Engineer: What is the target, and where does the binder sit on it?

Analyst: It is the C-terminal sensor domain of a DeoR-like transcriptional repressor, possibly one domain of a longer protein. Sensor domains in this family typically respond to small sugar-phosphate metabolites. The site combines a helical stretch rich in glutamate (Glu86, Glu90, Glu93) with an arginine patch (Arg50, Arg96, Arg97) and a tail loop holding Glu106 and Leu107. A binder therefore meets both charges side by side.

Engineer: These are the starting sequences, each numbered sequentially along its chain, not by an antibody scheme.
Target: MGPVADQAIAALHFDLLFLGVHGISVEAGLSTPNLAEAETNRRLVQSARRVVVVADHTKWGTVGLSSFASLGQVDTLVTDSGLPQEARAEVSEHLRRLVVAGEPAEL
Starting nanobody: QVQLQESGGGLEQPGGSLRLSCATSGVLSDIDDIGWYRQAPGKQRELVATFRRGYPIIYADFVEGRFTISRDNAKNTVYLQMNGLRPEDTAVYYCHAAVWDSSERRFEHYWGQGTQVTVSS

Predicted complex (target, then binder):
Amino acid sequence: MGPVADQAIAALHFDLLFLGVHGISVEAGLSTPNLAEAETNRRLVQSARRVVVVADHTKWGTVGLSSFASLGQVDTLVTDSGLPQEARAEVSEHLRRLVVAGEPAEL
Amino acid sequence: QVQLQESGGGLEQPGGSLRLSCATSGVLSDIDDIGWYRQAPGKQRELVATFRRGYPIIYADFVEGRFTISRDNAKNTVYLQMNGLRPEDTAVYYCHAAVWDSSERRFEHYWGQGTQVTVSS
């Protein structure tokens, strides 16, 4: 995404953004290995009222080249049952809401 | 800043009851999420029950209908009624709040100091 796409995004207001990410961690927040993608994602997050991150469990603990949002900016993380219980507890302390696909309970 | 103060913990027998209280320094209706977590010795902190704005009331599976979360907006206080207590409910119980900061565009998280609940036969 280039400067023209960034300008278009800045003029938009979203109620809800679904976002896939390369990496999620407490220290680095949401990250990606692609600097242009990071800038675009940063603009998207700033334009949304609610951000829902969808990422499989392998993204927890992964850090890309560039961070674009903190975990506090995330309303909900949706992941899969491969996320270990100790990781789920850590997520619960830094993210508002965790949904594990195929399981009834939220965290 | 939101300050949270828990009370009501103590020692109980299995099958007994306790009511925990969490007094907040802010207006409850301005808080997005408020509820209870617990941490047993050697374990990680886990959700017990919470009010979460925009979502149904959440109870952890292990609660099994034994605990009830409630609140009194006039007193800015949240309660956890714990019935049918078991030894595995022994833990420090923490009040937790999340508040959306519109200027920073993020949830801010606040924790109380905790209140000890001990269930022994």

Analyst: Nothing here has been tested at the bench; each effect is judged only by how a structure prediction model scores the interface. In the starting model, the binder's Asp33 forms a salt bridge with target Arg96, its framework Arg45 pairs with Glu93, and Phe107 in CDR3 packs on Arg96. This design is the first reference.

Engineer: The first round is Arg53→Glu/Ile58→Arg, both in CDR2. What do the old residues touch?

Analyst: Arg53 makes a hydrogen bond through its own backbone to Arg96, and Ile58 packs on Glu106. The double change is far less likely to bind, by the model, so the reference stays. The model finds no reliable pose. Charge alone doesn't explain this, since Glu53 would sit near arginine and Arg58 near glutamate, and the two effects can't be separated.

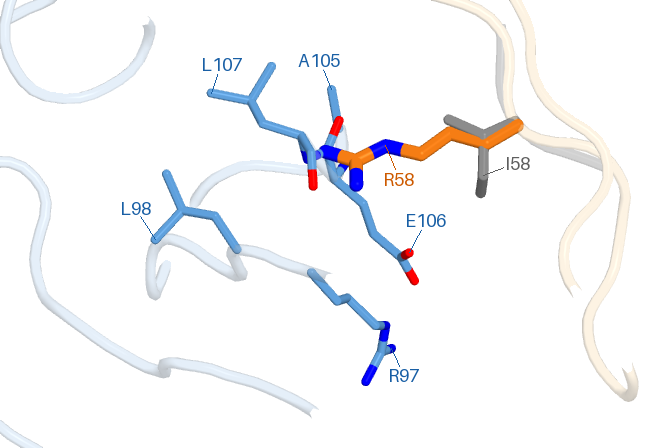
Ile58→Arg laid onto the earlier design's pose, near target Arg97, Glu106 and Leu107, with the old side chain gray, the new one orange and the target's residues blue. These views use one predicted model apiece and draw its polar contacts as dashes; some don't hold up in repeat predictions, and the text doesn't count them.

Engineer: Next is Arg105→Thr/His109→Tyr in CDR3. Arg105 reaches the backbone of Gln46 and Ala48, while His109 only brushes Glu93, His94, Leu95 and Arg96.

Analyst: This pair outperforms the reference in silico and becomes the new reference. Thr105 merely grazes Gln73, but Tyr109 packs on Leu95 and Arg96, and its side chain hydrogen-bonds to the backbone of Arg96. The larger aromatic ring with its polar hydroxyl probably helps, though this round alone can't assign the credit.

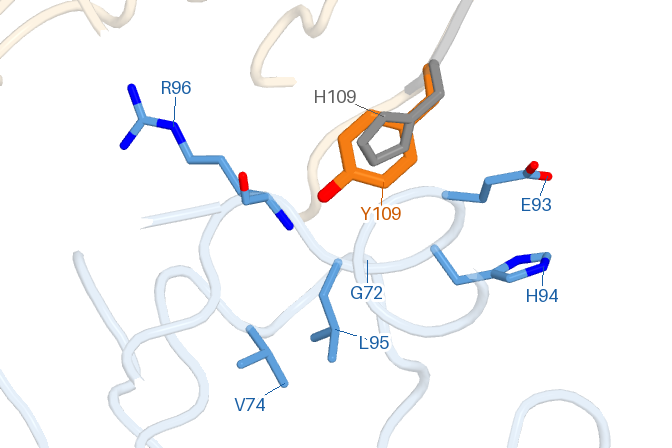
His109→Tyr, with target His94, Leu95 and Arg96 among the residues drawn.

Engineer: From that reference, Phe107→Leu/Tyr109→Gln. What is at stake?

Analyst: Phe107 shares a backbone-to-backbone hydrogen bond with Gly72 and packs on Arg96; Tyr109 has the contacts just described. Predicted affinity is far lower, and the reference is kept. No dependable pose emerges. Both changes remove an aromatic ring beside Arg96, which may be the cause, but the blame can't be divided.

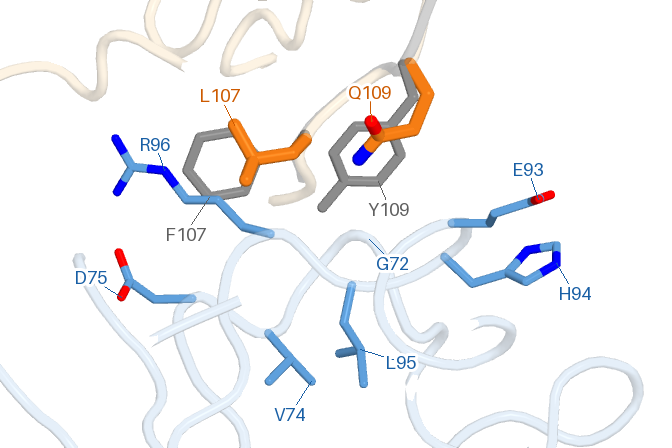
Phe107→Leu/Tyr109→Gln laid onto the earlier design's pose, with target Gly72, Leu95 and Arg96 among the residues drawn.

Engineer: Then Tyr109→Thr, on its own. Threonine keeps a hydroxyl but loses the ring that packs on Leu95 and Arg96.

Analyst: It is predicted to weaken binding greatly, so the reference stands. The model can't place the variant with confidence. With only one change, the inference is cleaner: a small polar side chain doesn't seem to replace the tyrosine ring here.

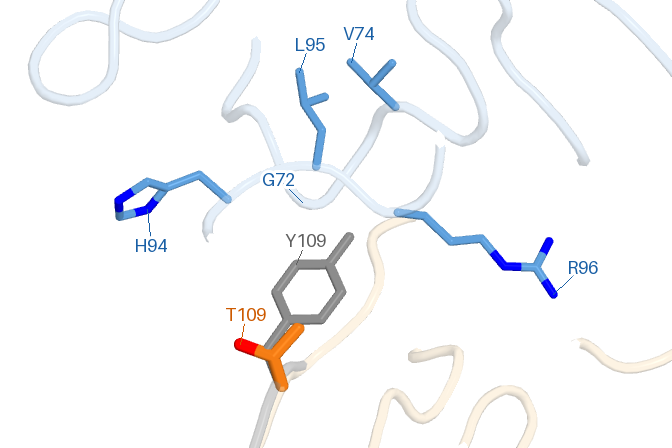
Tyr109→Thr laid onto the earlier design's pose, with target His94, Leu95 and Arg96 among the residues drawn.

Engineer: What about Thr105→Arg, which restores the original residue at a position that now only grazes Gln73?

Analyst: Predicted binding is essentially unchanged, and the reference keeps Thr105. Arg105 regains its side-chain hydrogen bonds to the backbone of Gln46 and Ala48, and Tyr109 also packs on His94, but Ile58 no longer packs on Glu106. Those shifts may offset one another. The result also suggests that the earlier gain came mostly from Tyr109.

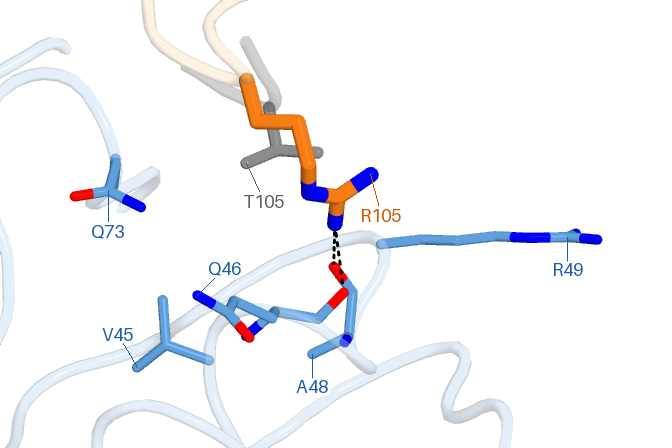
Thr105→Arg, with target Gln46, Ala48 and Gln73 among the residues drawn.

Engineer: Next, Arg106→Tyr in CDR3, where the arginine packs on Gly72 and Gln73.

Analyst: This change underperforms by a wide margin in silico, and the reference stays. Tyr106 still packs on the same two residues, while the binder's framework Tyr37 loses its side-chain hydrogen bond to the backbone of Ser92. Losing the arginine's positive charge may matter, but the contacts don't account for so large a drop.

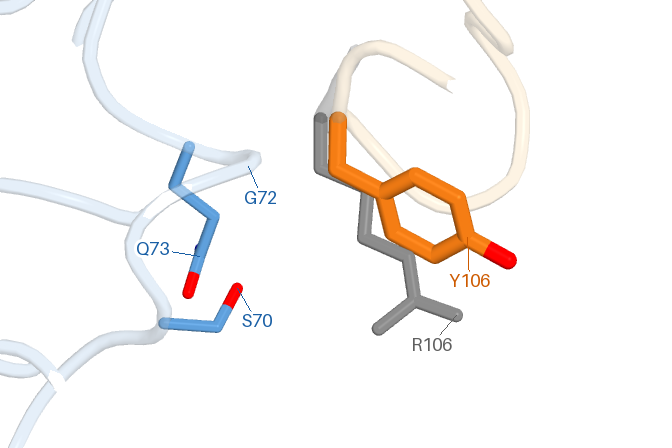
Arg106→Tyr, with target Ser70, Gly72 and Gln73.

Engineer: In CDR1, Asp33→Trp replaces the residue that packs on Arg96 and forms a salt bridge with it.

Analyst: By the model, the variant is far less likely to bind, so the reference is unchanged. The binder shifts to a different pose, where Trp33 packs on His13, Ser47, Ala48 and Arg49 and hydrogen-bonds to the backbone of Gln46. Tryptophan can't supply the negative charge that pairs with Arg96, a likely reason the original placement is lost.

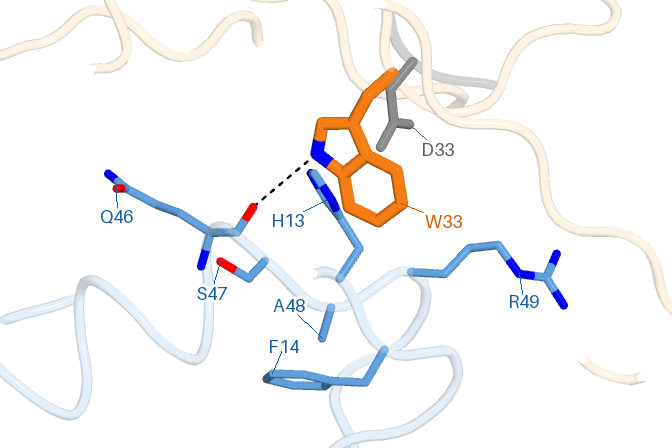
Asp33→Trp, with the old binder laid onto the new pose and target His13, Ser47 and Arg49 among the residues drawn.

Engineer: A milder swap at that position comes with a second change: Asp33→Asn/Tyr109→Leu.

Analyst: The old pair provides the salt bridge to Arg96 and the tyrosine contacts with Leu95 and Arg96. Together the changes are predicted to diminish binding severely, and the reference holds. No trustworthy pose remains. Asparagine is similar in size to aspartate but uncharged, and leucine is greasy but not aromatic; either loss could contribute.

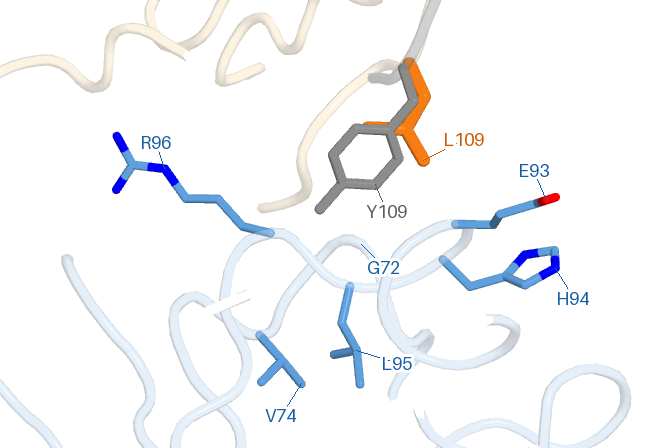
Tyr109→Leu laid onto the earlier design's pose, with target His94, Leu95 and Arg96 among the residues drawn.

Engineer: Back to CDR2, with Arg53→Trp alone. The listed contact is a hydrogen bond from the binder's backbone to Arg96.

Analyst: Predicted affinity drops sharply, and the reference remains. The model has no confident placement for Trp53. Since the original contact uses the backbone, losing the arginine side chain doesn't directly explain the result. Tryptophan's bulk may fit poorly, but that is only a guess.

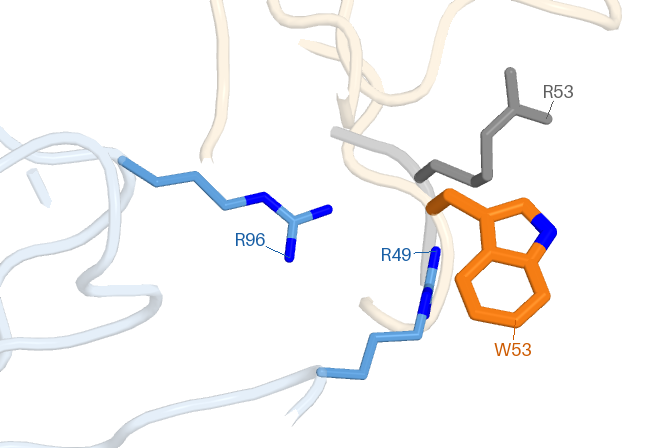
Arg53→Trp, with target Arg49 and Arg96.

Engineer: Next is Tyr55→Asn/Tyr109→Ser, one tyrosine from CDR2 and one from CDR3.

Analyst: Tyr55 hydrogen-bonds to Asp75 and packs on Arg96 and Arg97, while Tyr109 covers Leu95 and Arg96. The pair is much less likely to bind, by the model, and isn't carried forward. The pose becomes unreliable. Two rings near the arginines are lost at once, so the share due to Tyr55 is unknown.

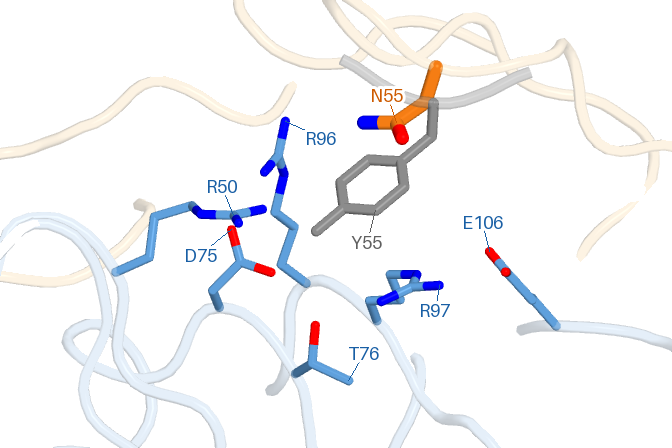
Tyr55→Asn laid onto the earlier design's pose, with target Asp75, Arg96 and Arg97 among the residues drawn.

Engineer: Asp32→Met/Thr105→Phe changes two residues with slight contacts: Asp32 brushes Arg96, and Thr105 grazes Gln73.

Analyst: Even so, the double change is predicted to weaken binding strongly, and the reference stays. Again, the model settles on no clear pose. Methionine removes a negative charge near Arg96 and phenylalanine adds bulk at 105, but contacts this faint don't explain the size of the loss.

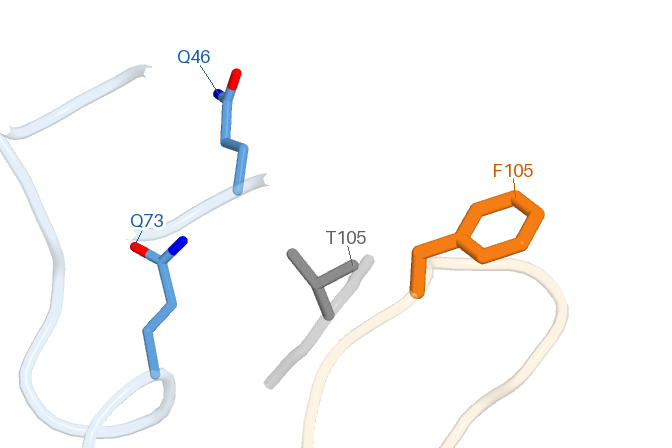
Thr105→Phe laid onto the earlier design's pose, with target Gln46 and Gln73.

Engineer: Arg52→Glu/Phe107→Gly, then. Arg52 lies close to Arg96 and Arg97, so would reversing its charge help?

Analyst: Arg52 also packs on both arginines and hydrogen-bonds through its side chain to the backbone of Arg96 and Leu107; Phe107 packs on Arg96. The pair falls far below the reference in silico and is dropped. No confident pose survives. Glycine has no side chain to replace the phenylalanine ring, which may hide any benefit from Glu52.

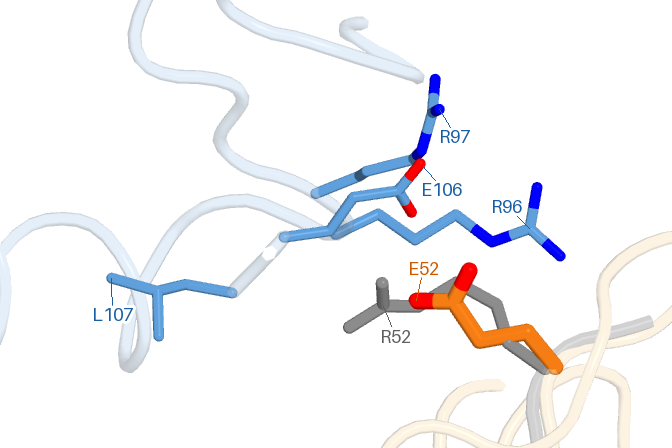
Arg52→Glu laid onto the earlier design's pose, with target Arg96, Arg97, Glu106 and Leu107.

Engineer: Tyr55→Ser/Tyr109→Ala changes the same two tyrosines again, this time to smaller residues.

Analyst: With the contacts to Asp75, Leu95, Arg96 and Arg97 all at risk, binding is predicted to be greatly diminished. The reference stays, and the variant has no dependable pose. Serine and alanine offer little surface for packing, a plausible cause, but Tyr55 still hasn't been tested alone.

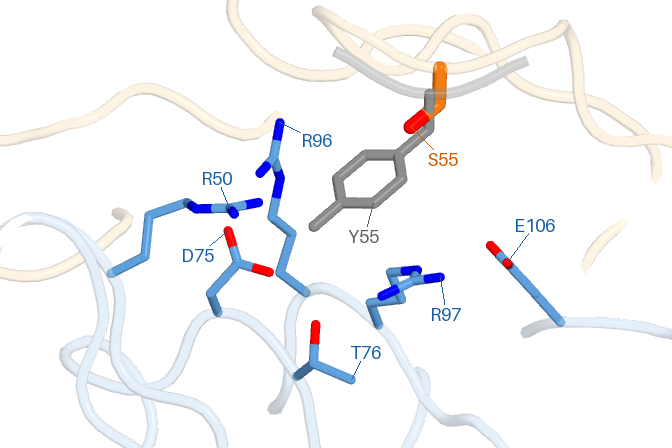
Tyr55→Ser laid onto the earlier design's pose, with target Asp75, Arg96 and Arg97 among the residues drawn.

Engineer: Phe107→Val isolates the CDR3 residue that packs on Arg96 and pairs with Gly72 through the backbone.

Analyst: It is far less likely to bind, by the model, and the reference is kept. The pose is no longer confident. Valine is hydrophobic but smaller and not aromatic, so greasiness alone is probably not enough here.

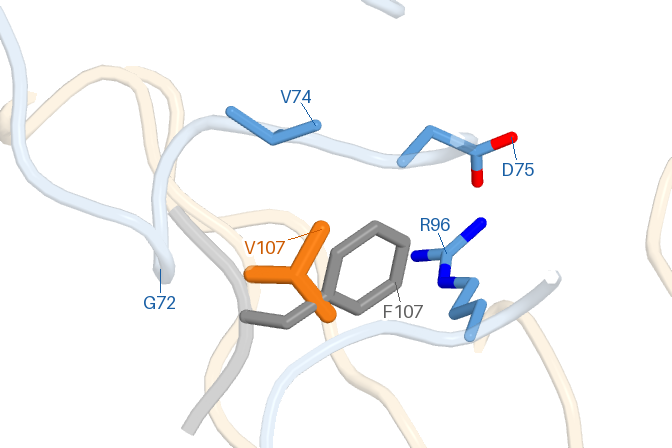
Phe107→Val, with target Gly72, Val74, Asp75 and Arg96.

Engineer: Trp100→Asp/Phe107→Trp keeps an aromatic residue at 107. Trp100 only brushes Arg49 and Gly72.

Analyst: Predicted affinity is again far lower, so the reference is unchanged. The model gives no reliable pose. Trp107 may be too large for a place that suits phenylalanine, or the loss of Trp100 may matter; this pair can't tell them apart.

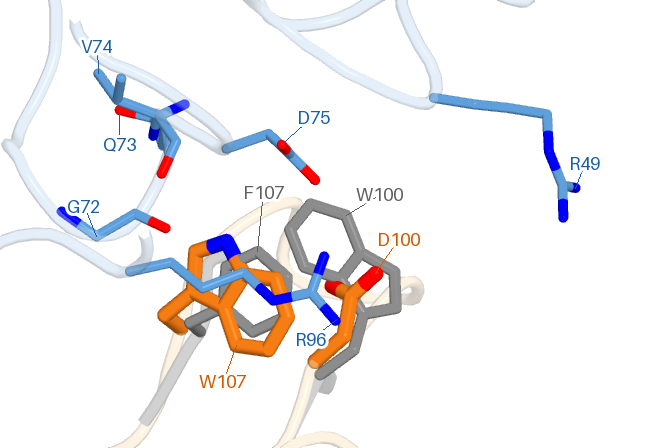
Trp100→Asp/Phe107→Trp laid onto the earlier design's pose, with target Arg49, Gly72 and Arg96 among the residues drawn.

Engineer: Gly54→Asp places a negative charge in CDR2, where glycine has no steady contact with the target.

Analyst: This change is predicted to strengthen binding, and it becomes the reference. Asp54 only just touches Arg50, and Arg52 is no longer flagged as a like charge close to Arg96. A negative charge probably suits this arginine-rich patch, though the direct contact is slight.

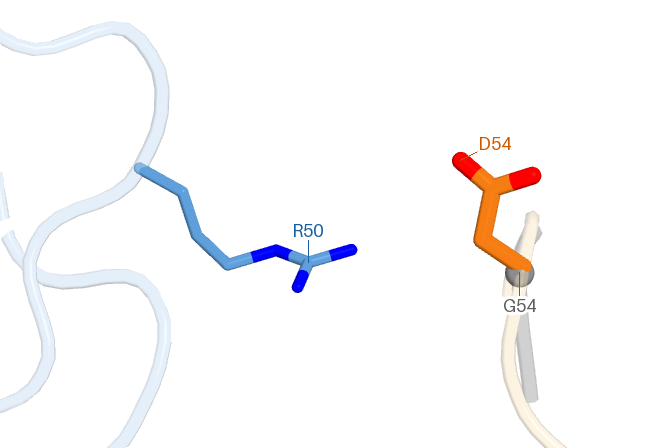
Gly54→Asp, with target Arg50.

Engineer: Which design is the overall best?

Analyst: The one carrying Gly54→Asp, Arg105→Thr and His109→Tyr. It is far more likely to bind than the starting design, by the model, with a confident predicted interface.
Best design: QVQLQESGGGLEQPGGSLRLSCATSGVLSDIDDIGWYRQAPGKQRELVATFRRDYPIIYADFVEGRFTISRDNAKNTVYLQMNGLRPEDTAVYYCHAAVWDSSETRFEYYWGQGTQVTVSS

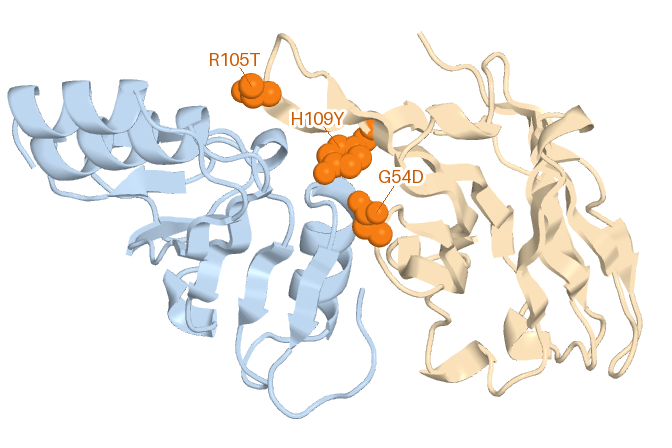
The whole final complex, with the target pale blue, the binder pale orange and the side chains that differ from the start shown as orange spheres.

Engineer: What does this target want from a binder?

Analyst: The predictions favor negative charge and aromatic rings around the arginine patch. Asp33 should stay acidic to pair with Arg96; tryptophan fails there alone, and asparagine fails only alongside another change. Asp54 adds helpful charge near Arg50. Position 109 wants tyrosine: histidine appears weaker, and every non-aromatic replacement tried does far worse, with threonine the clean test. Phenylalanine suits 107, where valine alone fails.

Engineer: And the other positions?

Analyst: Keep Arg53 and Arg106, since tryptophan at 53 and tyrosine at 106 each fail alone, for reasons the contacts leave unclear. Position 105 tolerates threonine or arginine. Arg52, Tyr55 and Ile58 make useful-looking contacts, but their changes were always paired, so their individual worth is unproven, as is that of Asp32 and Trp100. On the framework, Arg45 pairs with Glu93, Gln44 packs on Glu86 and Ala89, and Leu47 packs on Leu107; none of these was varied, so keeping them is the cautious choice. Above all, avoid stripping rings or negative charge from the surface facing Arg96.